# Mutational analysis of a nanobody designed against replication protein A

The target is the replication protein A 14 kDa subunit from Chlamydomonadales.

Target sequence: MEDPIPRVNFETMQRYHGKKVTLCCQISQIENGQVRVMTADKGEVTVVGGATPYEGRFVEVLGTVANPNTIQEIEHTNLSDNFSLDMYNELVKLSHKDAYMGMFST

Starting nanobody, numbered sequentially along the chain: QVQLVESGGGLVRTGGSLRLSCAASGSISEFTQMKWYRQAPGLQREWIATIYPKLKPYYASSVEGRFTGSRENEETVYLYLNNLEPEDTAVYYCEVFDYDTIQYYWGQGTQVTVSS

Computed backbone of the complex, before any changes:
Amino acid sequence: MEDPIPRVNFETMQRYHGKKVTLCCQISQIENGQVRVMTADKGEVTVVGGATPYEGRFVEVLGTVANPNTIQEIEHTNLSDNFSLDMYNELVKLSHKDAYMGMFST
Amino acid sequence: QVQLVESGGGLVRTGGSLRLSCAASGSISEFTQMKWYRQAPGLQREWIATIYPKLKPYYASSVEGRFTGSRENEETVYLYLNNLEPEDTAVYYCEVFDYDTIQYYWGQGTQVTVSS
Repeated sequence: MEDPIPRVNFETMQRYHGKKVTLCCQISQIENGQVRVMTADKGEVTVVGGATPYEGRFVEVLGTVANPNTIQEIEHTNLSDNFSLDMYNELVKLSHKDAYMGMFST
Repeated sequence: QVQLVESGGGLVRTGGSLRLSCAASGSISEFTQMKWYRQAPGLQREWIATIYPKLKPYYASSVEGRFTGSRENEETVYLYLNNLEPEDTAVYYCEVFDYDTIQYYWGQGTQVTVSS
């Protein structure tokens, strides 16, 4: 079995310090080479080390969780303006729910 | 337009404590999270704490267990600095992120100086 890279929101990314994650998010500020983003659970994260421009409103970031508020970017993909953070957040919740014995939304 | 004012800084001895406050004023309807940063002389600004409305606070490892953030109300947060060390000497800033408007606001900073 391949070791998949988890999709996260702000709460779940805290389980992956030092590890690779995928985060879909909304760009909130680009300033001085740093990109700040809003997560699907209304967290705020700084993305550092990116080499290519961020464009549009929504982005998928592959990176390493460097600390509670920071992801070191490996790469990013710009997403459609029609992207739904709410639907993404439901996917994140479902994927992390299956790792626990609390199956079937108790 | 939102304005932020930090206060509570000062001179304190190693092992001492301070309470910083950040007060917001203005007509924005929701403050959703506040961050505390500090900037020591000659260094880049460092994130140290985030106070969320719905999630537990998070702290940088350099201050974990010594600093505690709390929200007094929608416009005011505190940062309790305990067991201070000389390396905690910096100007401390608060920042508010309003997730409804996607806007950031900063204060002017308050100086904390920790002596041996």

All structures and binding outcomes described here come from computation rather than experiment.

1. The Tyr99→Val candidate is predicted to bind more tightly than the starting design. In the binder's CDR3, tyrosine packs against target Lys42, whereas valine touches Met38 as well. A compact nonpolar group may fit better beside the methionine and the lysine's aliphatic stem. This candidate becomes the working design.

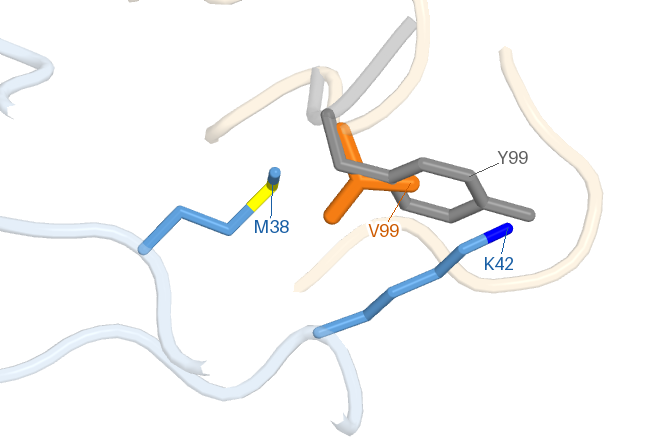
Tyr99→Val beside target Met38 and Lys42, with the old side chain in gray, the new one in orange and target residues in blue. Each close-up shows one of several predicted models, with close polar atoms joined by dashes; only those that persist from model to model count as bonds in the text.

2. Gln33→Arg and Tyr52→Phe, placed together in the working design, shift predicted binding favorably. In CDR1, arginine trades packing and a backbone hydrogen bond at target Glu44 for a salt bridge, but lies near the like-charged Arg36, and binder Lys35 loses its own bridge to Glu44. In CDR2, phenylalanine gives up hydrogen bonding to the target's Glu44 backbone and Asn69, and rests against Phe10, Pro68 and Asn69. Their separate contributions are unknown, and both mutations are kept.

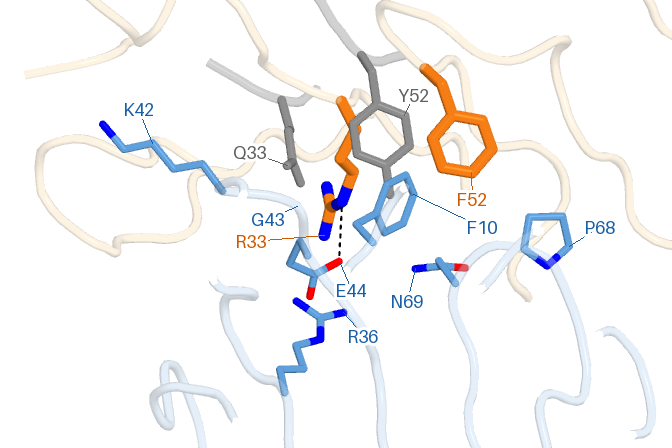
Tyr52→Phe and Gln33→Arg with target Phe10, Arg36, Glu44, Pro68 and Asn69.

3. Were the binder to take on Arg33→Gln, Leu55→Ile and Ile102→Val, the expected result would be improved binding. Glutamine regains its earlier contacts, while binder Lys35 recovers its bridge to target Glu44 and hydrogen-bonds to Asn69. Binder Tyr37 loses its hydrogen bond to target Arg36. The conservative replacements keep their target partners: Phe10 and Gln14 for position 55, Ser28 and Met38 for position 102. Relief of crowded positive charge is a plausible but untested explanation. All three mutations are carried forward.

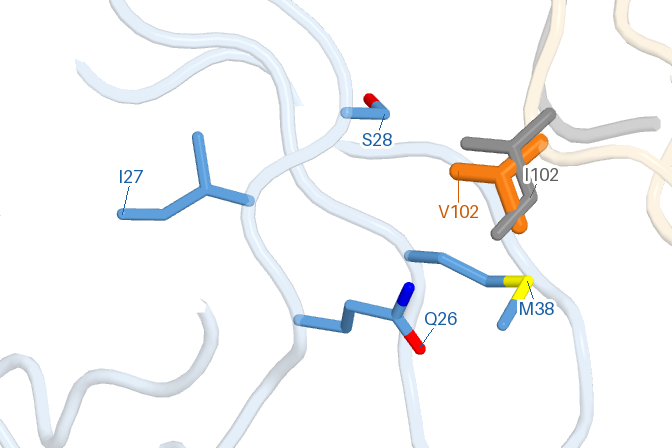
Ile102→Val near target Ser28 and Met38.

4. In a word, the prediction for Phe52→Ser is worse. Serine only grazes target Phe10 and no longer reaches Pro68 or Asn69. Binder Lys54 gains contacts with target Phe10 and the Asp41 backbone, but these apparently cannot replace the ring's broad nonpolar surface. Phe52 stays.

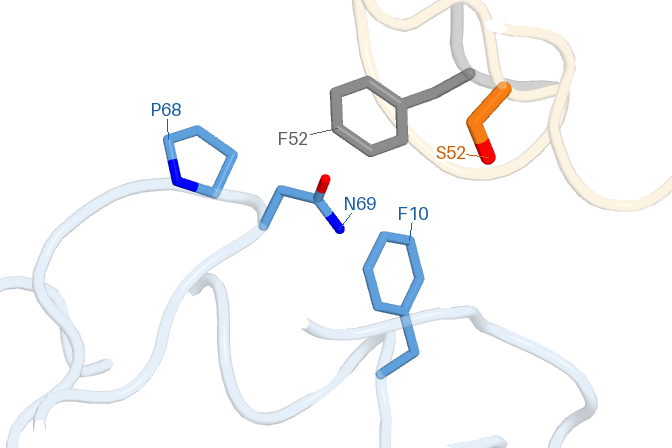
Phe52→Ser facing target Phe10, Pro68 and Asn69.

5. Within the binder, Ile28→Asp, Asp100→Leu and Val102→Ile leave predicted affinity essentially unaltered. Positions 28 and 100 make no steady target contact before or after, and isoleucine meets target Ser28 and Met38 just as valine does. Binder Glu30 gains a salt bridge to target Lys42, and binder Gln33 a hydrogen bond to Glu44, without evident net benefit. The mutations are not adopted.

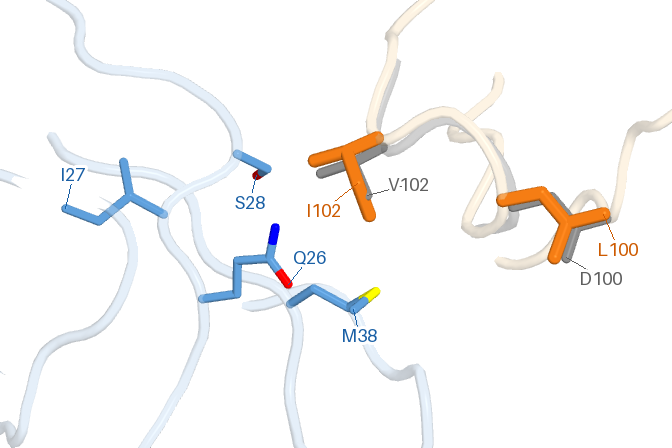
Val102→Ile and Asp100→Leu, with target Ser28 and Met38.

6. The candidate with Thr50→Asn, Phe52→Gln and Ile55→Val is predicted to be a much weaker binder. Position 50 only brushes target Asn69 in either form. Gln52 and Val55 still touch target Phe10, but the former loses Pro68 and Asn69 and the latter Gln14. Binder Lys35 also loses its hydrogen bond to Asn69. Thinner CDR2 packing probably contributes, and the working design is unchanged.

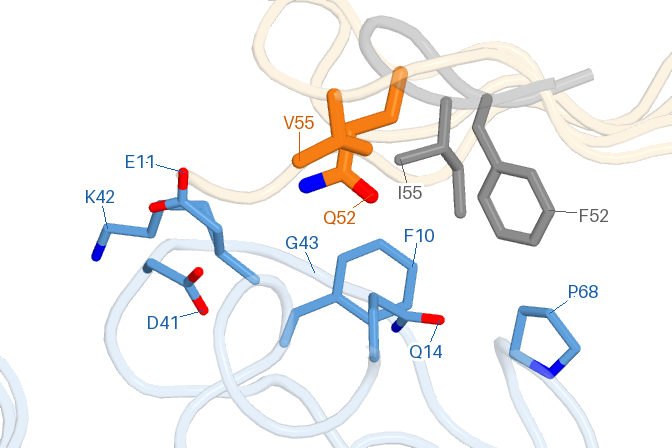
Phe52→Gln and Ile55→Val near target Phe10, Gln14 and Pro68.

7. The Val99→Ala candidate is modelled as binding about as tightly as the working design. Both side chains pack against target Lys42 in this comparison, suggesting that a methyl group suffices here. With no clear gain, valine remains.

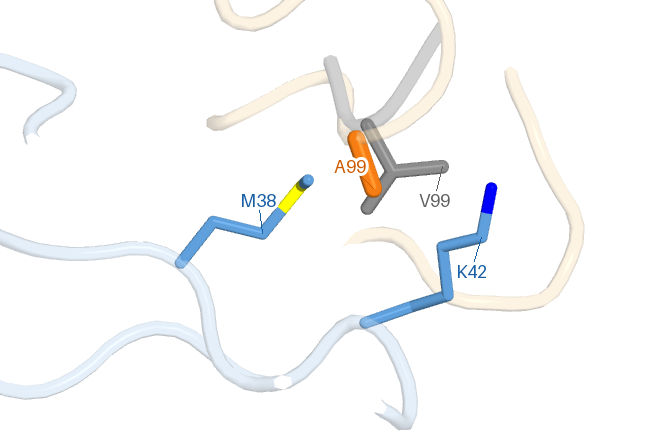
Val99→Ala beside target Met38 and Lys42.

8. Introducing Ile28→Asp, Val99→Ala and Asp100→Leu together shifts computed binding favorably. Ala99 maintains contact with target Lys42, while positions 28 and 100 again have no steady partner. Binder Thr32 gains a hydrogen bond to the Lys42 backbone, and binder Gln33 one to target Glu44. Each mutation has already appeared in a neutral candidate, so the benefit may arise from the combination, perhaps through subtle repositioning of the loops. This becomes the working design.

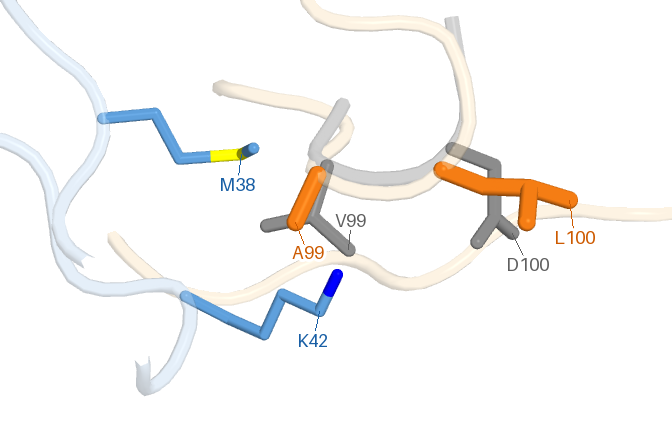
Val99→Ala and Asp100→Leu, with target Met38 and Lys42.

9. With Lys35→Ser, Phe52→Val and Tyr104→Asn, the binder would suffer a large predicted loss of binding. Ser35 forfeits the salt bridge to target Glu44 and the hydrogen bond to Asn69, and Val52 scarcely reaches Phe10. In CDR3, Tyr104 hydrogen-bonds to target Ser28 and Glu44 and also packs against Gln29 and Arg36, whereas asparagine makes only glancing contact. The binder shifts, its Ile55 leaving target Phe10 and Gln14 and its Gln33 losing a hydrogen bond to Glu44. Shortening several interface side chains at once probably removes too much support, and none of the mutations is kept.

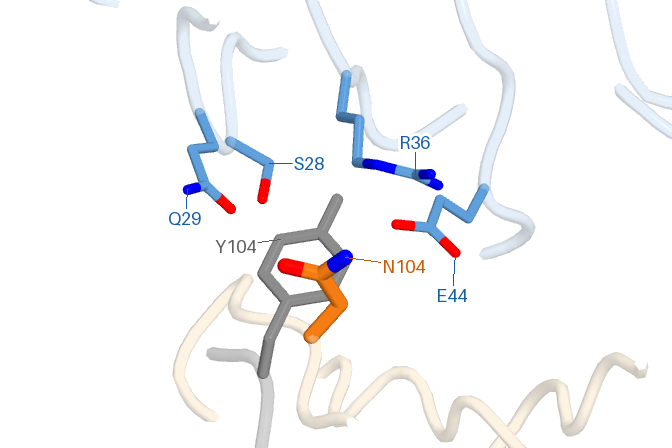
Tyr104→Asn among target Ser28, Gln29, Arg36 and Glu44.

10. For Thr32→Gly, Phe97→His and Tyr104→Asp, the computed verdict is far worse. No reliable binding arrangement emerges, so only the original contacts offer clues. Thr32 engages target Lys42, and Phe97 lies against Met38 and Glu44. Histidine is more polar than that phenylalanine, and Asp104 would replace a ring with negative charge near target Glu44. Any of these changes could contribute, and all are discarded.

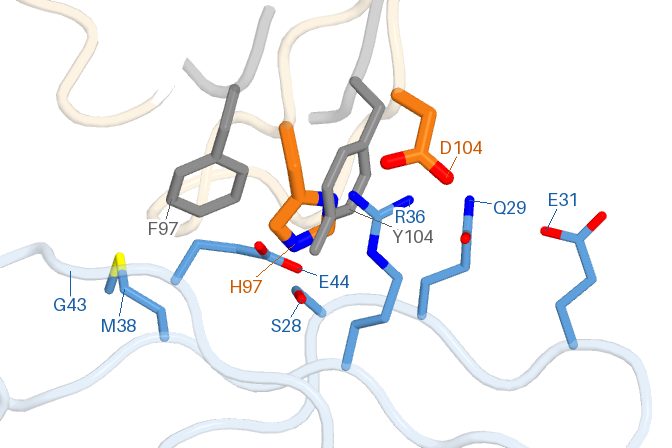
Tyr104→Asp and Phe97→His, overlaid on the earlier design's pose, with target Ser28, Arg36, Met38 and Glu44.

11. Together, Tyr58→Ser, Glu95→Arg and Ala99→Trp sharply decrease predicted affinity. The complex again cannot be modelled with confidence. Serine removes a CDR2 ring that lies against target Asn67 and Pro68, arginine reverses the charge that pairs with Arg36, and tryptophan adds bulk beside Lys42. Repulsion and crowding are plausible but inseparable causes. The working design stands.

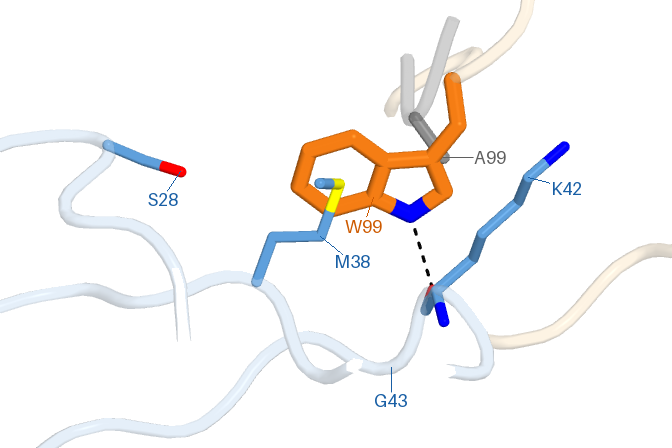
Ala99→Trp near target Met38, Lys42 and Gly43.

12. The candidate combining Ala99→Pro, Val102→Tyr and Tyr104→Leu is expected to be a far weaker binder. Its placement on the target is uncertain. Proline may constrain CDR3, tyrosine may crowd target Ser28 and Met38, and leucine cannot reproduce the hydrogen bonds of binder Tyr104. The set is rejected.

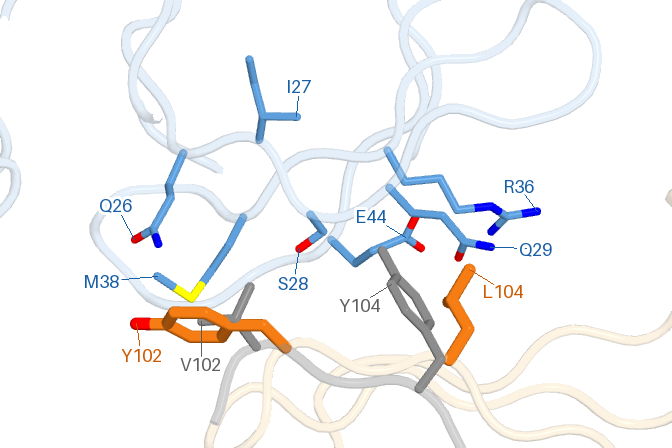
Tyr104→Leu and Val102→Tyr near target Ser28, Arg36, Met38 and Glu44.

13. The candidate with Gln33→His, Ile55→Met and Tyr104→Trp is predicted to bind less tightly than the working design. Histidine preserves hydrogen bonding to target Glu44 and adds packing against Phe10 and Gly43, while methionine retains Phe10 and Gln14. Tryptophan still touches target Arg36 and Glu44, but loses Ser28, Gln29 and the tyrosine's hydrogen bonds. New contacts from binder Glu30 to target Lys42, and from the binder's Val102 backbone to target Ser28, apparently fail to compensate. None of the mutations is retained.

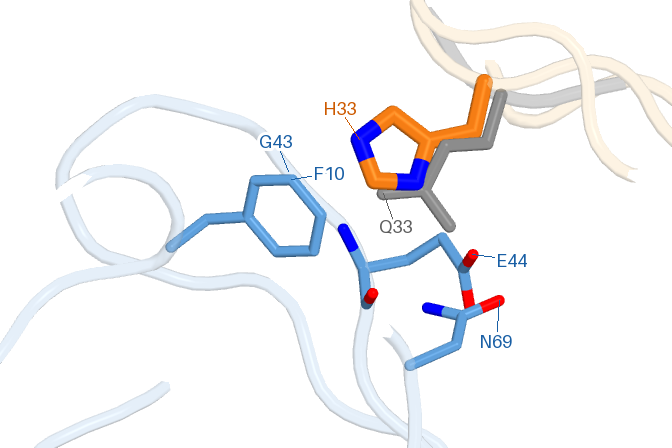
Gln33→His beside target Phe10, Gly43 and Glu44.

14. Tyr104→Trp, placed alone in the working design, shifts predicted binding very unfavorably. The indole packs against target Ser28, Arg36 and Glu44, and the binder's Val102 backbone again bonds to Ser28. However, the Gln29 contact and the side chain's hydrogen bonds disappear, suggesting that aromatic bulk cannot replace a well-placed hydroxyl. The milder loss in candidate 13 implies that its other mutations partly offset this one. Tyr104 stays.

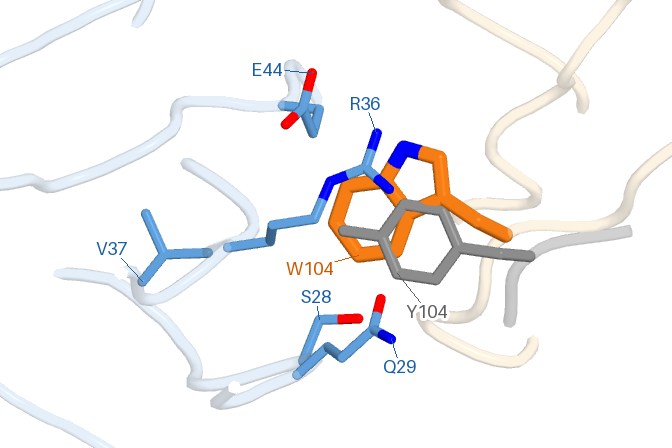
Tyr104→Trp among target Ser28, Gln29, Arg36 and Glu44.

15. Were the binder to acquire Gln33→Glu and Phe52→Leu, a large loss of binding would be expected. It docks differently, with Glu33 forming a salt bridge to target Arg7 and Leu52 touching target Leu62. A carboxylate facing target Glu44, together with the missing ring beside Phe10, may destabilize the original arrangement. Neither mutation is kept.

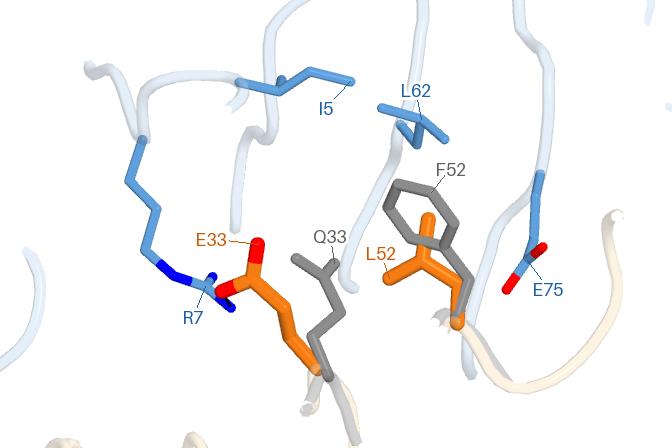
Gln33→Glu and Phe52→Leu near target Arg7 and Leu62, with the old binder superimposed on the new pose.

16. In brief, Phe52→Tyr with Glu95→Tyr is predicted to be much worse. Tyr52 keeps target Phe10 but exchanges Pro68 and Asn69 for Gly43 and hydrogen bonding to Asp41. Tyr95 replaces the salt bridge to target Arg36 with hydrogen bonds to Arg36 and Glu44. Binder Gln33, Thr50 and Ile55 gain contacts, but Gln33 and Lys35 lose hydrogen bonds and Ile55 leaves target Gln14. The new interactions seemingly do not repay the lost charge pairing and packing, so the working design is retained.

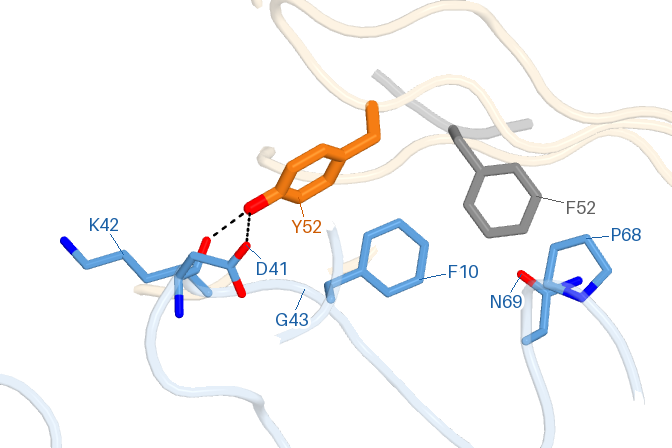
Phe52→Tyr with target Phe10, Asp41, Gly43, Pro68 and Asn69.

The best design overall is candidate 8, which carries Ile28→Asp, Tyr52→Phe, Leu55→Ile, Tyr99→Ala, Asp100→Leu and Ile102→Val. Its interface is confidently modelled, and it is predicted to bind far better than the starting nanobody.

Final sequence: QVQLVESGGGLVRTGGSLRLSCAASGSDSEFTQMKWYRQAPGLQREWIATIFPKIKPYYASSVEGRFTGSRENEETVYLYLNNLEPEDTAVYYCEVFDALTVQYYWGQGTQVTVSS

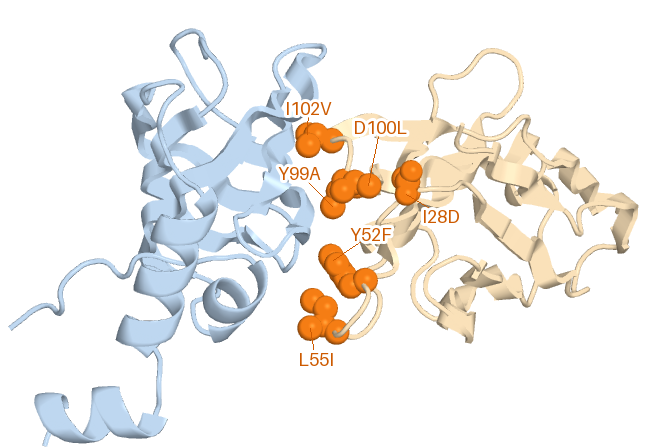
The final complex, with the target in pale blue, the binder in pale orange and side chains that differ from the start as orange spheres.

Against this target, the predictions favor two aromatic anchors, each supported by a single-mutation comparison: binder Phe52 against target Phe10, Pro68 and Asn69, and binder Tyr104 hydrogen-bonding to target Ser28 and Glu44. They also favor a small nonpolar residue at binder position 99, beside target Lys42.

Evidence for the other positions comes from combined mutations. It favors neutral Gln33 and positive Lys35 facing target Glu44, negative Glu95 facing Arg36, and Thr32 bonding to the Lys42 backbone. Binder Ile55, Tyr58, Phe97 and Val102 supply the surrounding packing. The predictions disfavor shrinking position 52 or replacing Tyr104, even with tryptophan. More tentatively, they disfavor negative charge near target Glu44, loss of the charge pair with Arg36, and bulky residues at binder positions 99 and 102.